Engineer: The target is thymidine kinase from unclassified Bacillota: MRSIFFISGVFDSGKTTRLIKIFNDLPMGEAEGFACVKIYNDQQDTVGYALRRLSTNEELMFIYDKRFYDDSFEGHFEYERFVFSKNALRYVSDVIDKALKEPIIKTVFLDEIGTLELNDLGFNDILRKMIRSDKNIYLCINDRHIDDISRKYGINQYHCI

The starting minibinder is: MKKKKKKSKEAELYAKVKEVIKEAQALNKKAKKIVKDNPEFKKDYENLEKAYKELRKAMDDGDIEEMTKTMEDLKKQMEKLEKDVEKAE

Predicted complex (target, then binder):
Amino acid sequence: MRSIFFISGVFDSGKTTRLIKIFNDLPMGEAEGFACVKIYNDQQDTVGYALRRLSTNEELMFIYDKRFYDDSFEGHFEYERFVFSKNALRYVSDVIDKALKEPIIKTVFLDEIGTLELNDLGFNDILRKMIRSDKNIYLCINDRHIDDISRKYGINQYHCI
Amino acid sequence: MKKKKKKSKEAELYAKVKEVIKEAQALNKKAKKIVKDNPEFKKDYENLEKAYKELRKAMDDGDIEEMTKTMEDLKKQMEKLEKDVEKAE
């Protein structure tokens, strides 16, 4: 029986670091997913976030703070202070959809689950596919969203870690 | 300028490590099936997985010296397993 894990905590509580460590402890080639990692300028300001594909460590820019956005995204949308890459979301969906169909992949990881997904945005569609699959799942979720996320996606049994 | 040169050198190392990780994963995927049919290659397969995990740990720790060392070890294990794959093909 597959398991669903919520890597939980408040904002900036080391959830992404824990997600990466868990991924690295799994058998080689049996997991896939994405971490969301901060990007800094020379002044140590957080200018945005990149998606890191865990299997390859390749990164692509995902989110800019509006203050630092340089119009580099071909397709984008804005949500609060942030500008999001549509191409990055599509890439995540394509990679995870393929992983869900691959029998050798046992575990899938997704970082930064929260308000966007509660509003049917962001990773909403691929998260639904993940939940319907037979894969073990790790999600990084802010503590305040756990109840709402579990209800929305019909997650009746999960482990908070 | 000197600080930028050091950062560029570290960035170059991370790029090399990412490429080696990608190649190791491709080899692992191919080799997993071959090892199932050829148990005599199992030790080389397990050595690849061990070397891969050591490199990933060094990368997470940000240990530049260990990253270099473990990347070279992983390359050696890849060469051994690549020979096994060639024999089975």
């Amino acid at each position: 029986m597959r398991s669903i894990f919520f890597i939980s905590g408040v904002f900036d509580s080391g959830k992404t670091t824990r997600l990466i460590k868990i991924f690295n402890d799994l058998p080689m080639g049996e997991a896939e997913g994405f971490a969301c990692v901060k990007i800094y300028n020379d002044q140590q300001d957080t200018v945005g976030y990149a998606l890191r594909r865990l299997s390859t460590n390749e990164e692509l820019m995902f989110i800019y703070d509006k203050r630092f956005y340089d119009d580099s995204f071909e397709g984008h949308f804005e949500y609060e202070r942030f500008v999001f890459s549509k191409n990055a979301l599509r890439y995540v969906s394509d990679v995870i959809d393929k992983a869900l169909k691959e029998p050798i992949i046992k575990t899938v990881f997704l970082d930064e689950i929260g308000t966007l997904e509660l509003n049917d945005l962001g990773f909403n569609d691929i998260l639904r596919k993940m939940i319907r699959s037979d894969k073990n799942i790790y999600l990084c979720i802010n503590d305040r969203h756990i109840d709402d996320i579990s209800r929305k996606y019909g997650i009746n049994q999960y482990h908070c870690i | 300028m000197k600080k930028k040169k050091k950062k560029s050198k570290e960035a170059e190392l991370y790029a090399k490590v990412k490429e080696v990780i990608k190649e190791a994963q491709a080899l692992n995927k191919k080799a997993k099936k071959i090892v199932k049919d050829n148990p005599e290659f199992k030790k080389d397969y397990e050595n690849l997985e061990k070397a891969y995990k050591e490199l990933r740990k060094a990368m997470d720790d940000g240990d530049i010296e260990e990253m270099t060392k473990t990347m070279e070890d992983l390359k050696k294990q890849m060469e051994k397993l690549e020979k096994d794959v060639e024999k089975a093909e």

Analyst: All structures and binding outcomes here are computed, not measured.

Engineer: Would you expect N28R with K32E to loosen the binder's hold?

Analyst: Yes, the predicted hold loosens, and no reliable pose emerges. In the template, our best design so far, first-helix N28 rests against target M28, while K32 pairs with target E30 and touches I104. Glutamate may repel E30, though the bulky arginine could also contribute.

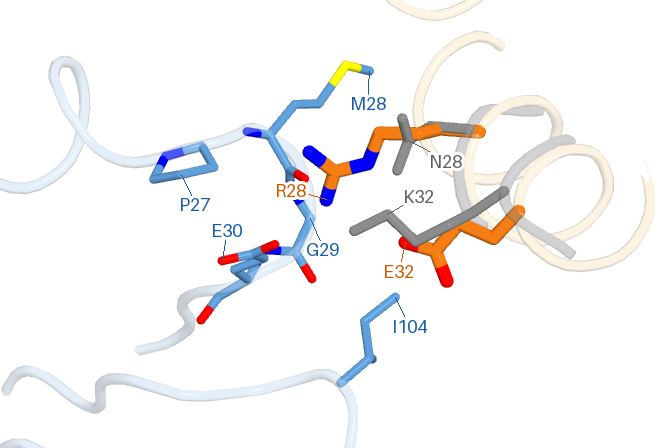
N28R and K32E near target M28, E30 and I104, with old side chains gray, new ones orange and target residues blue. These views use one predicted model apiece and draw its polar contacts as dashes; only those that persist from model to model count as bonds in the text.

Engineer: Is A24H with L48I harmful or helpful to the complex?

Analyst: Harmful, by prediction, leaving the placement uncertain. Binder A24 and L48, on the first and second helices, only graze target M28, so those contacts explain little.

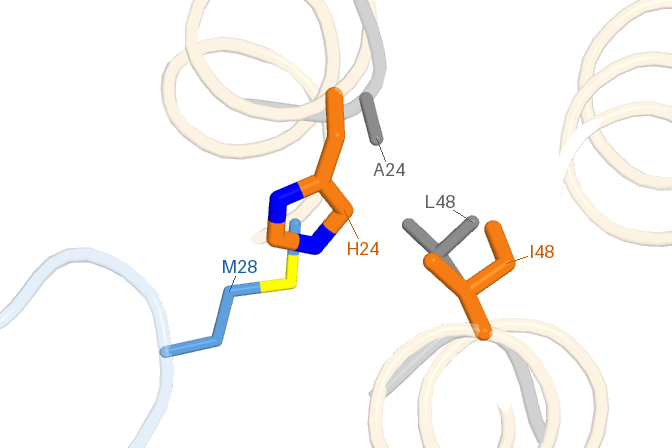
A24H and L48I beside target M28.

Engineer: Does K53E with D60S make a stronger binder than the template, or a weaker one?

Analyst: A weaker one, computationally, with no dependable pose. On the binder's second helix, K53 skims target N24 through M28, and D60 hydrogen-bonds to target N24. Glutamate could clash electrostatically with target D25, and serine may be too short to keep the bond.

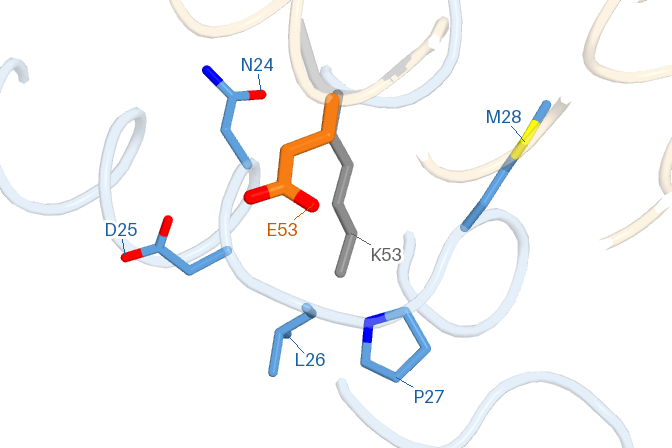
K53E alongside target N24 through M28.

Engineer: Should K18M with K32F loosen the hold?

Analyst: Yes, in the model, which cannot settle on a pose. The binder's first-helix K18 lies against target N57. Methionine retains a long chain there, but phenylalanine cannot replace K32's salt bridge to target E30, a possible cost.

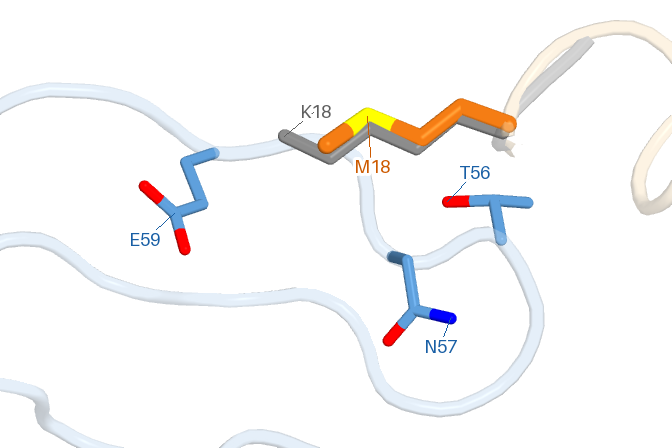
K18M near target T56, N57 and E59.

Engineer: Is K18F with A24P harmful or helpful?

Analyst: Predicted harmful, with no trustworthy arrangement. A ring replaces the lysine touching target N57, and proline enters the first helix near target M28. Proline lacks the backbone hydrogen a helix needs, so distortion is plausible.

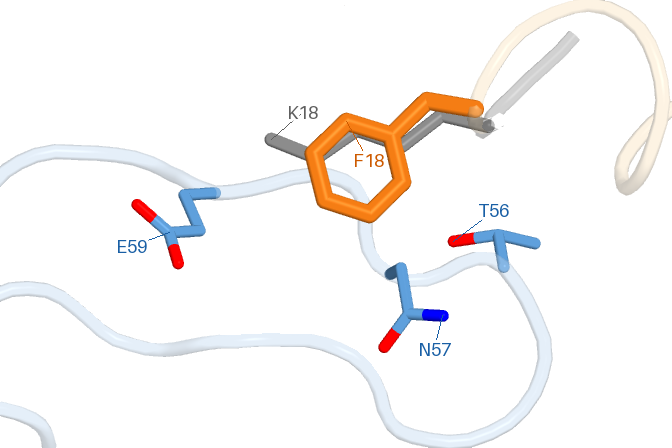
K18F near target T56, N57 and E59.

Engineer: Stronger or weaker with L48I and K53D?

Analyst: Weaker, as modelled, and the docking is unresolved. Both original residues touch the target only lightly. Aspartate might repel target D25, but L48I has also appeared in another weaker variant, so neither can be singled out.

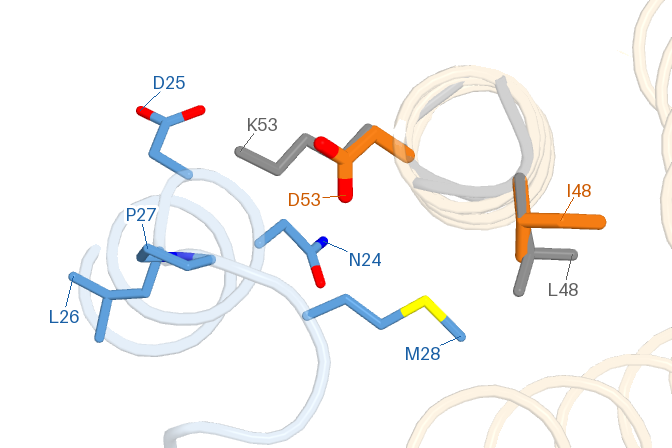
K53D and L48I by target N24 through M28.

Engineer: Would K18F with K53G loosen the hold?

Analyst: Yes, it is expected to, and no clear pose forms. Phenylalanine again replaces the lysine against target N57. Glycine removes the side chain skimming target N24 through M28 and may destabilize the second helix.

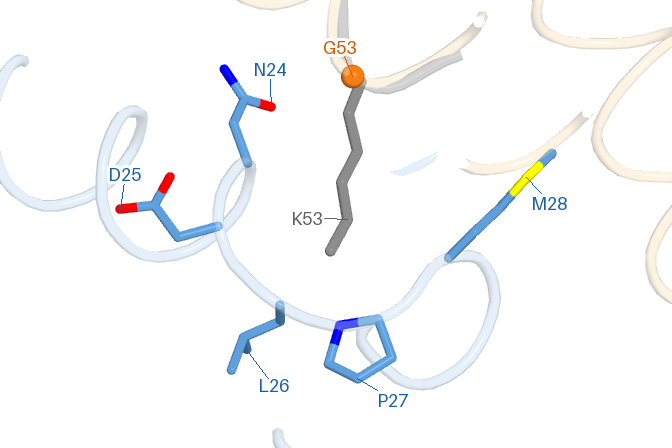
K53G beside target N24 through M28.

Engineer: Does K53Y with R56T harm or help?

Analyst: It harms the predicted complex, whose geometry becomes uncertain. Second-helix R56 leans on target F23 and N24, hydrogen-bonding to N24 and the L54 backbone. Threonine probably cannot reach that far, while tyrosine adds bulk at a marginal contact. The starting design remains the template.

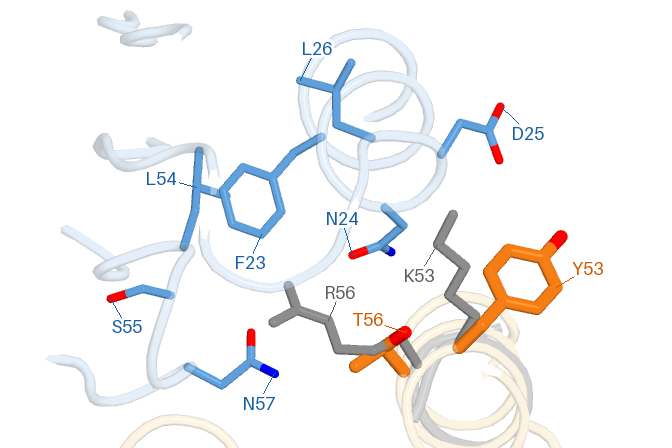
R56T and K53Y near target F23, N24 and L54.

Engineer: Is the variant with Q25L and N28V stronger or weaker?

Analyst: Much stronger, by prediction, and it becomes the template. First-helix Q25 touched target M28 and hydrogen-bonded to the S55 backbone. Leucine gives up that bond but rests against both, while valine keeps the contact with target M28. Nonpolar neighbors probably suit this methionine, though the substitutions' shares are unknown. Binder K29 also gains a salt bridge to target E102, and binder K53 and R56 bond to the backbones of target L26 and S55, respectively.

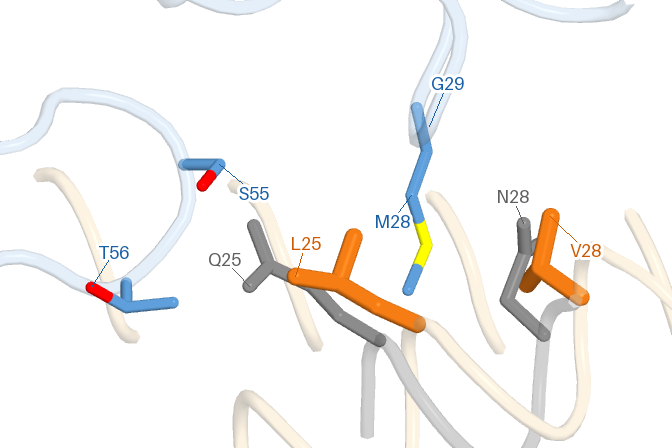
Q25L and N28V around target M28 and S55.

Engineer: Do you expect K29L with E49G to loosen the hold?

Analyst: Yes, the computed hold loosens. On the first helix, leucine trades K29's salt bridge with target E102 for contact with I104. On the second, glycine loses E49's packing and backbone bond with target M28. Binder K53's bond to target L26 also disappears. The new nonpolar contact apparently cannot compensate.

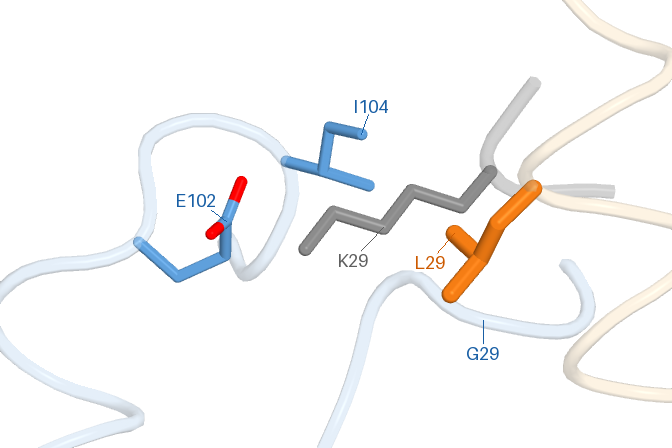
K29L near target E102 and I104.

Engineer: Is R56K with E89Q harmful or helpful?

Analyst: Very helpful in the prediction, so both enter the template. Like arginine, lysine bonds to target N24 and the L54 backbone. It loses target F23 and S55, but lies against N57, bonding to it through the binder's backbone. Binder I21 gains contact with target T56, and K18 takes over K22's salt bridge to target E58. The binder's last residue, 89, has no lasting target contact either way. The slimmer lysine may seat better, but these contacts don't clearly explain so large a gain.

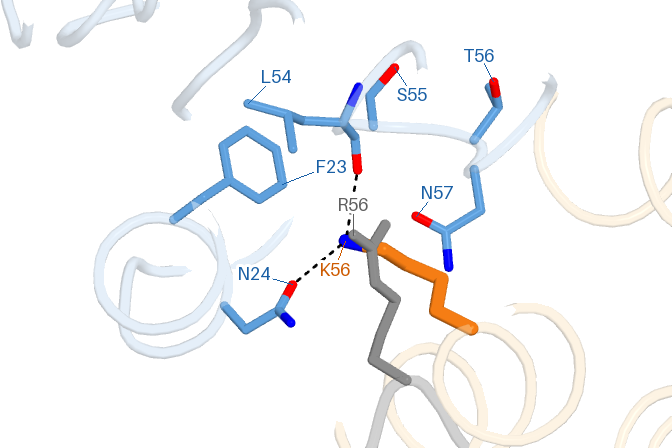
R56K among target F23, N24, L54, S55 and N57.

Engineer: Stronger or weaker with A24E and V28I?

Analyst: Far weaker, as computed. Glutamate grazes target M28 as alanine did, and isoleucine touches it as valine did. However, the binder shifts, separating its L25 from target M28 and its K56 side chain from target N57. Extra bulk or charge beside the methionine may upset the fit.

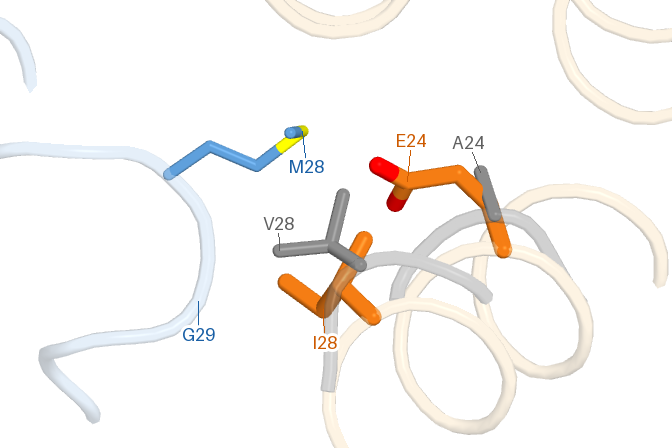
V28I and A24E by target M28 and G29.

Engineer: Would K18P with K29L loosen the hold?

Analyst: Yes, sharply in the model, leaving no credible pose. The template's K18 and K29 form salt bridges with target E58 and E102. Neither replacement can do that, and proline may also disrupt the first helix.

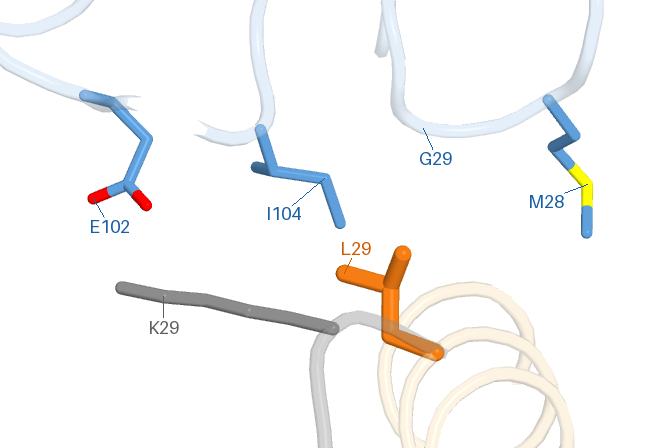
K29L near target M28, E102 and I104.

Engineer: Is E49L with K56R harmful or helpful?

Analyst: Predicted to be very harmful, with the placement unresolved. Leucine cannot make E49's hydrogen bond to the target M28 backbone. Arginine replaces the lysine engaging target N24, L54 and N57, but earlier templates docked with arginine, so losing E49 may matter too.

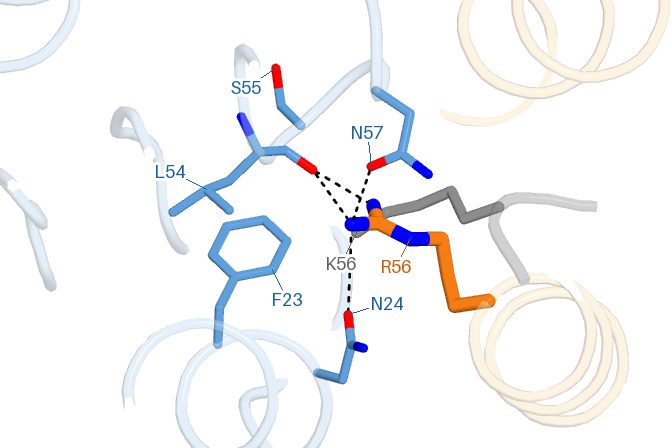
K56R near target N24, L54 and N57.

Engineer: Does K18I with D60F give a stronger or weaker binder?

Analyst: A stronger one, by prediction, and it is the new template. Isoleucine stays against target E58, while binder K22 recovers the salt bridge that K18 gives up. Phenylalanine replaces D60's salt bridge to target R52 with packing. Aromatic rings often sit well against arginine, though either substitution could supply the gain.

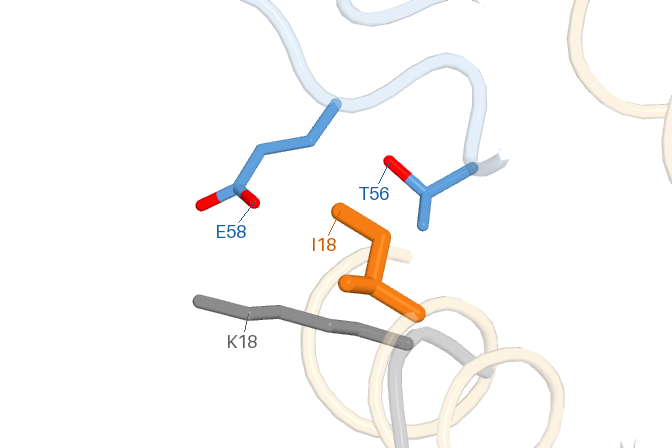
K18I beside target T56 and E58.

Engineer: Should N38S with F60N loosen the hold?

Analyst: No, the predicted hold is about the same, and the template stays. Binder position 38, in a loop, has no persistent target contact before or after. Asparagine swaps the ring's packing for hydrogen bonds to target R52 and N57, suggesting that either chemistry works. Binder K32, Y45 and K53 also gain bonds to the target backbone, while K32 stops packing against target E30.

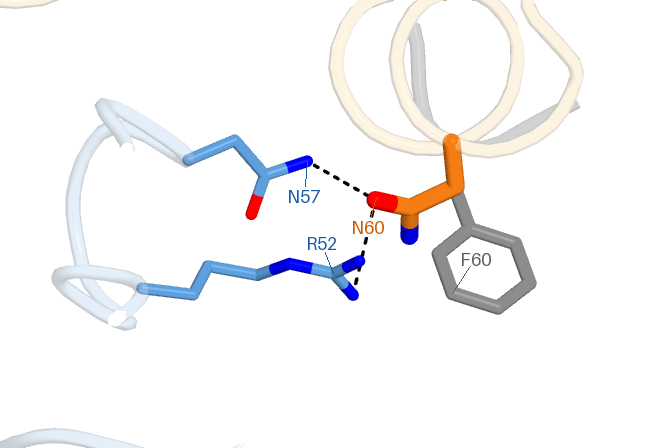
F60N near target R52 and N57.

Engineer: Which design is best overall?

Analyst: The one carrying K18I, Q25L, N28V, R56K, D60F and E89Q, predicted with a confident interface to bind far better than the start: MKKKKKKSKEAELYAKVIEVIKEALALVKKAKKIVKDNPEFKKDYENLEKAYKELKKAMFDGDIEEMTKTMEDLKKQMEKLEKDVEKAQ

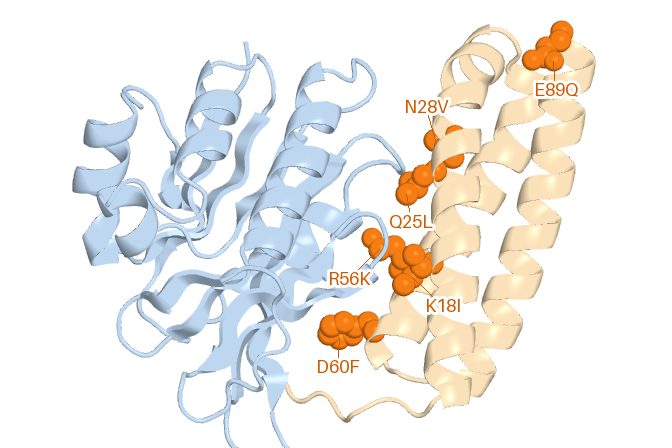
The final complex, with the target pale blue, the binder pale orange and substituted side chains as orange spheres.

Engineer: What does this target want from a binder?

Analyst: The predictions favor nonpolar packing around target M28, supplied by binder L25, V28, L48 and Y52, with E49 bonding to that methionine's backbone. Around this center, binder lysines 22, 29 and 32 pair with target E58, E102 and E30. Lysine at binder position 56 suits target N24, L54 and N57. Isoleucine works at binder 18, and position 60 accepts phenylalanine or asparagine against target R52. Binder K2 and K3 also reach the target, but their importance is untested.

Since substitutions came in pairs, individual preferences are tentative. The predictions argue against helical proline or glycine, enlarging binder positions 24 and 28, shortening 56, and replacing K29, K32, E49 or K53.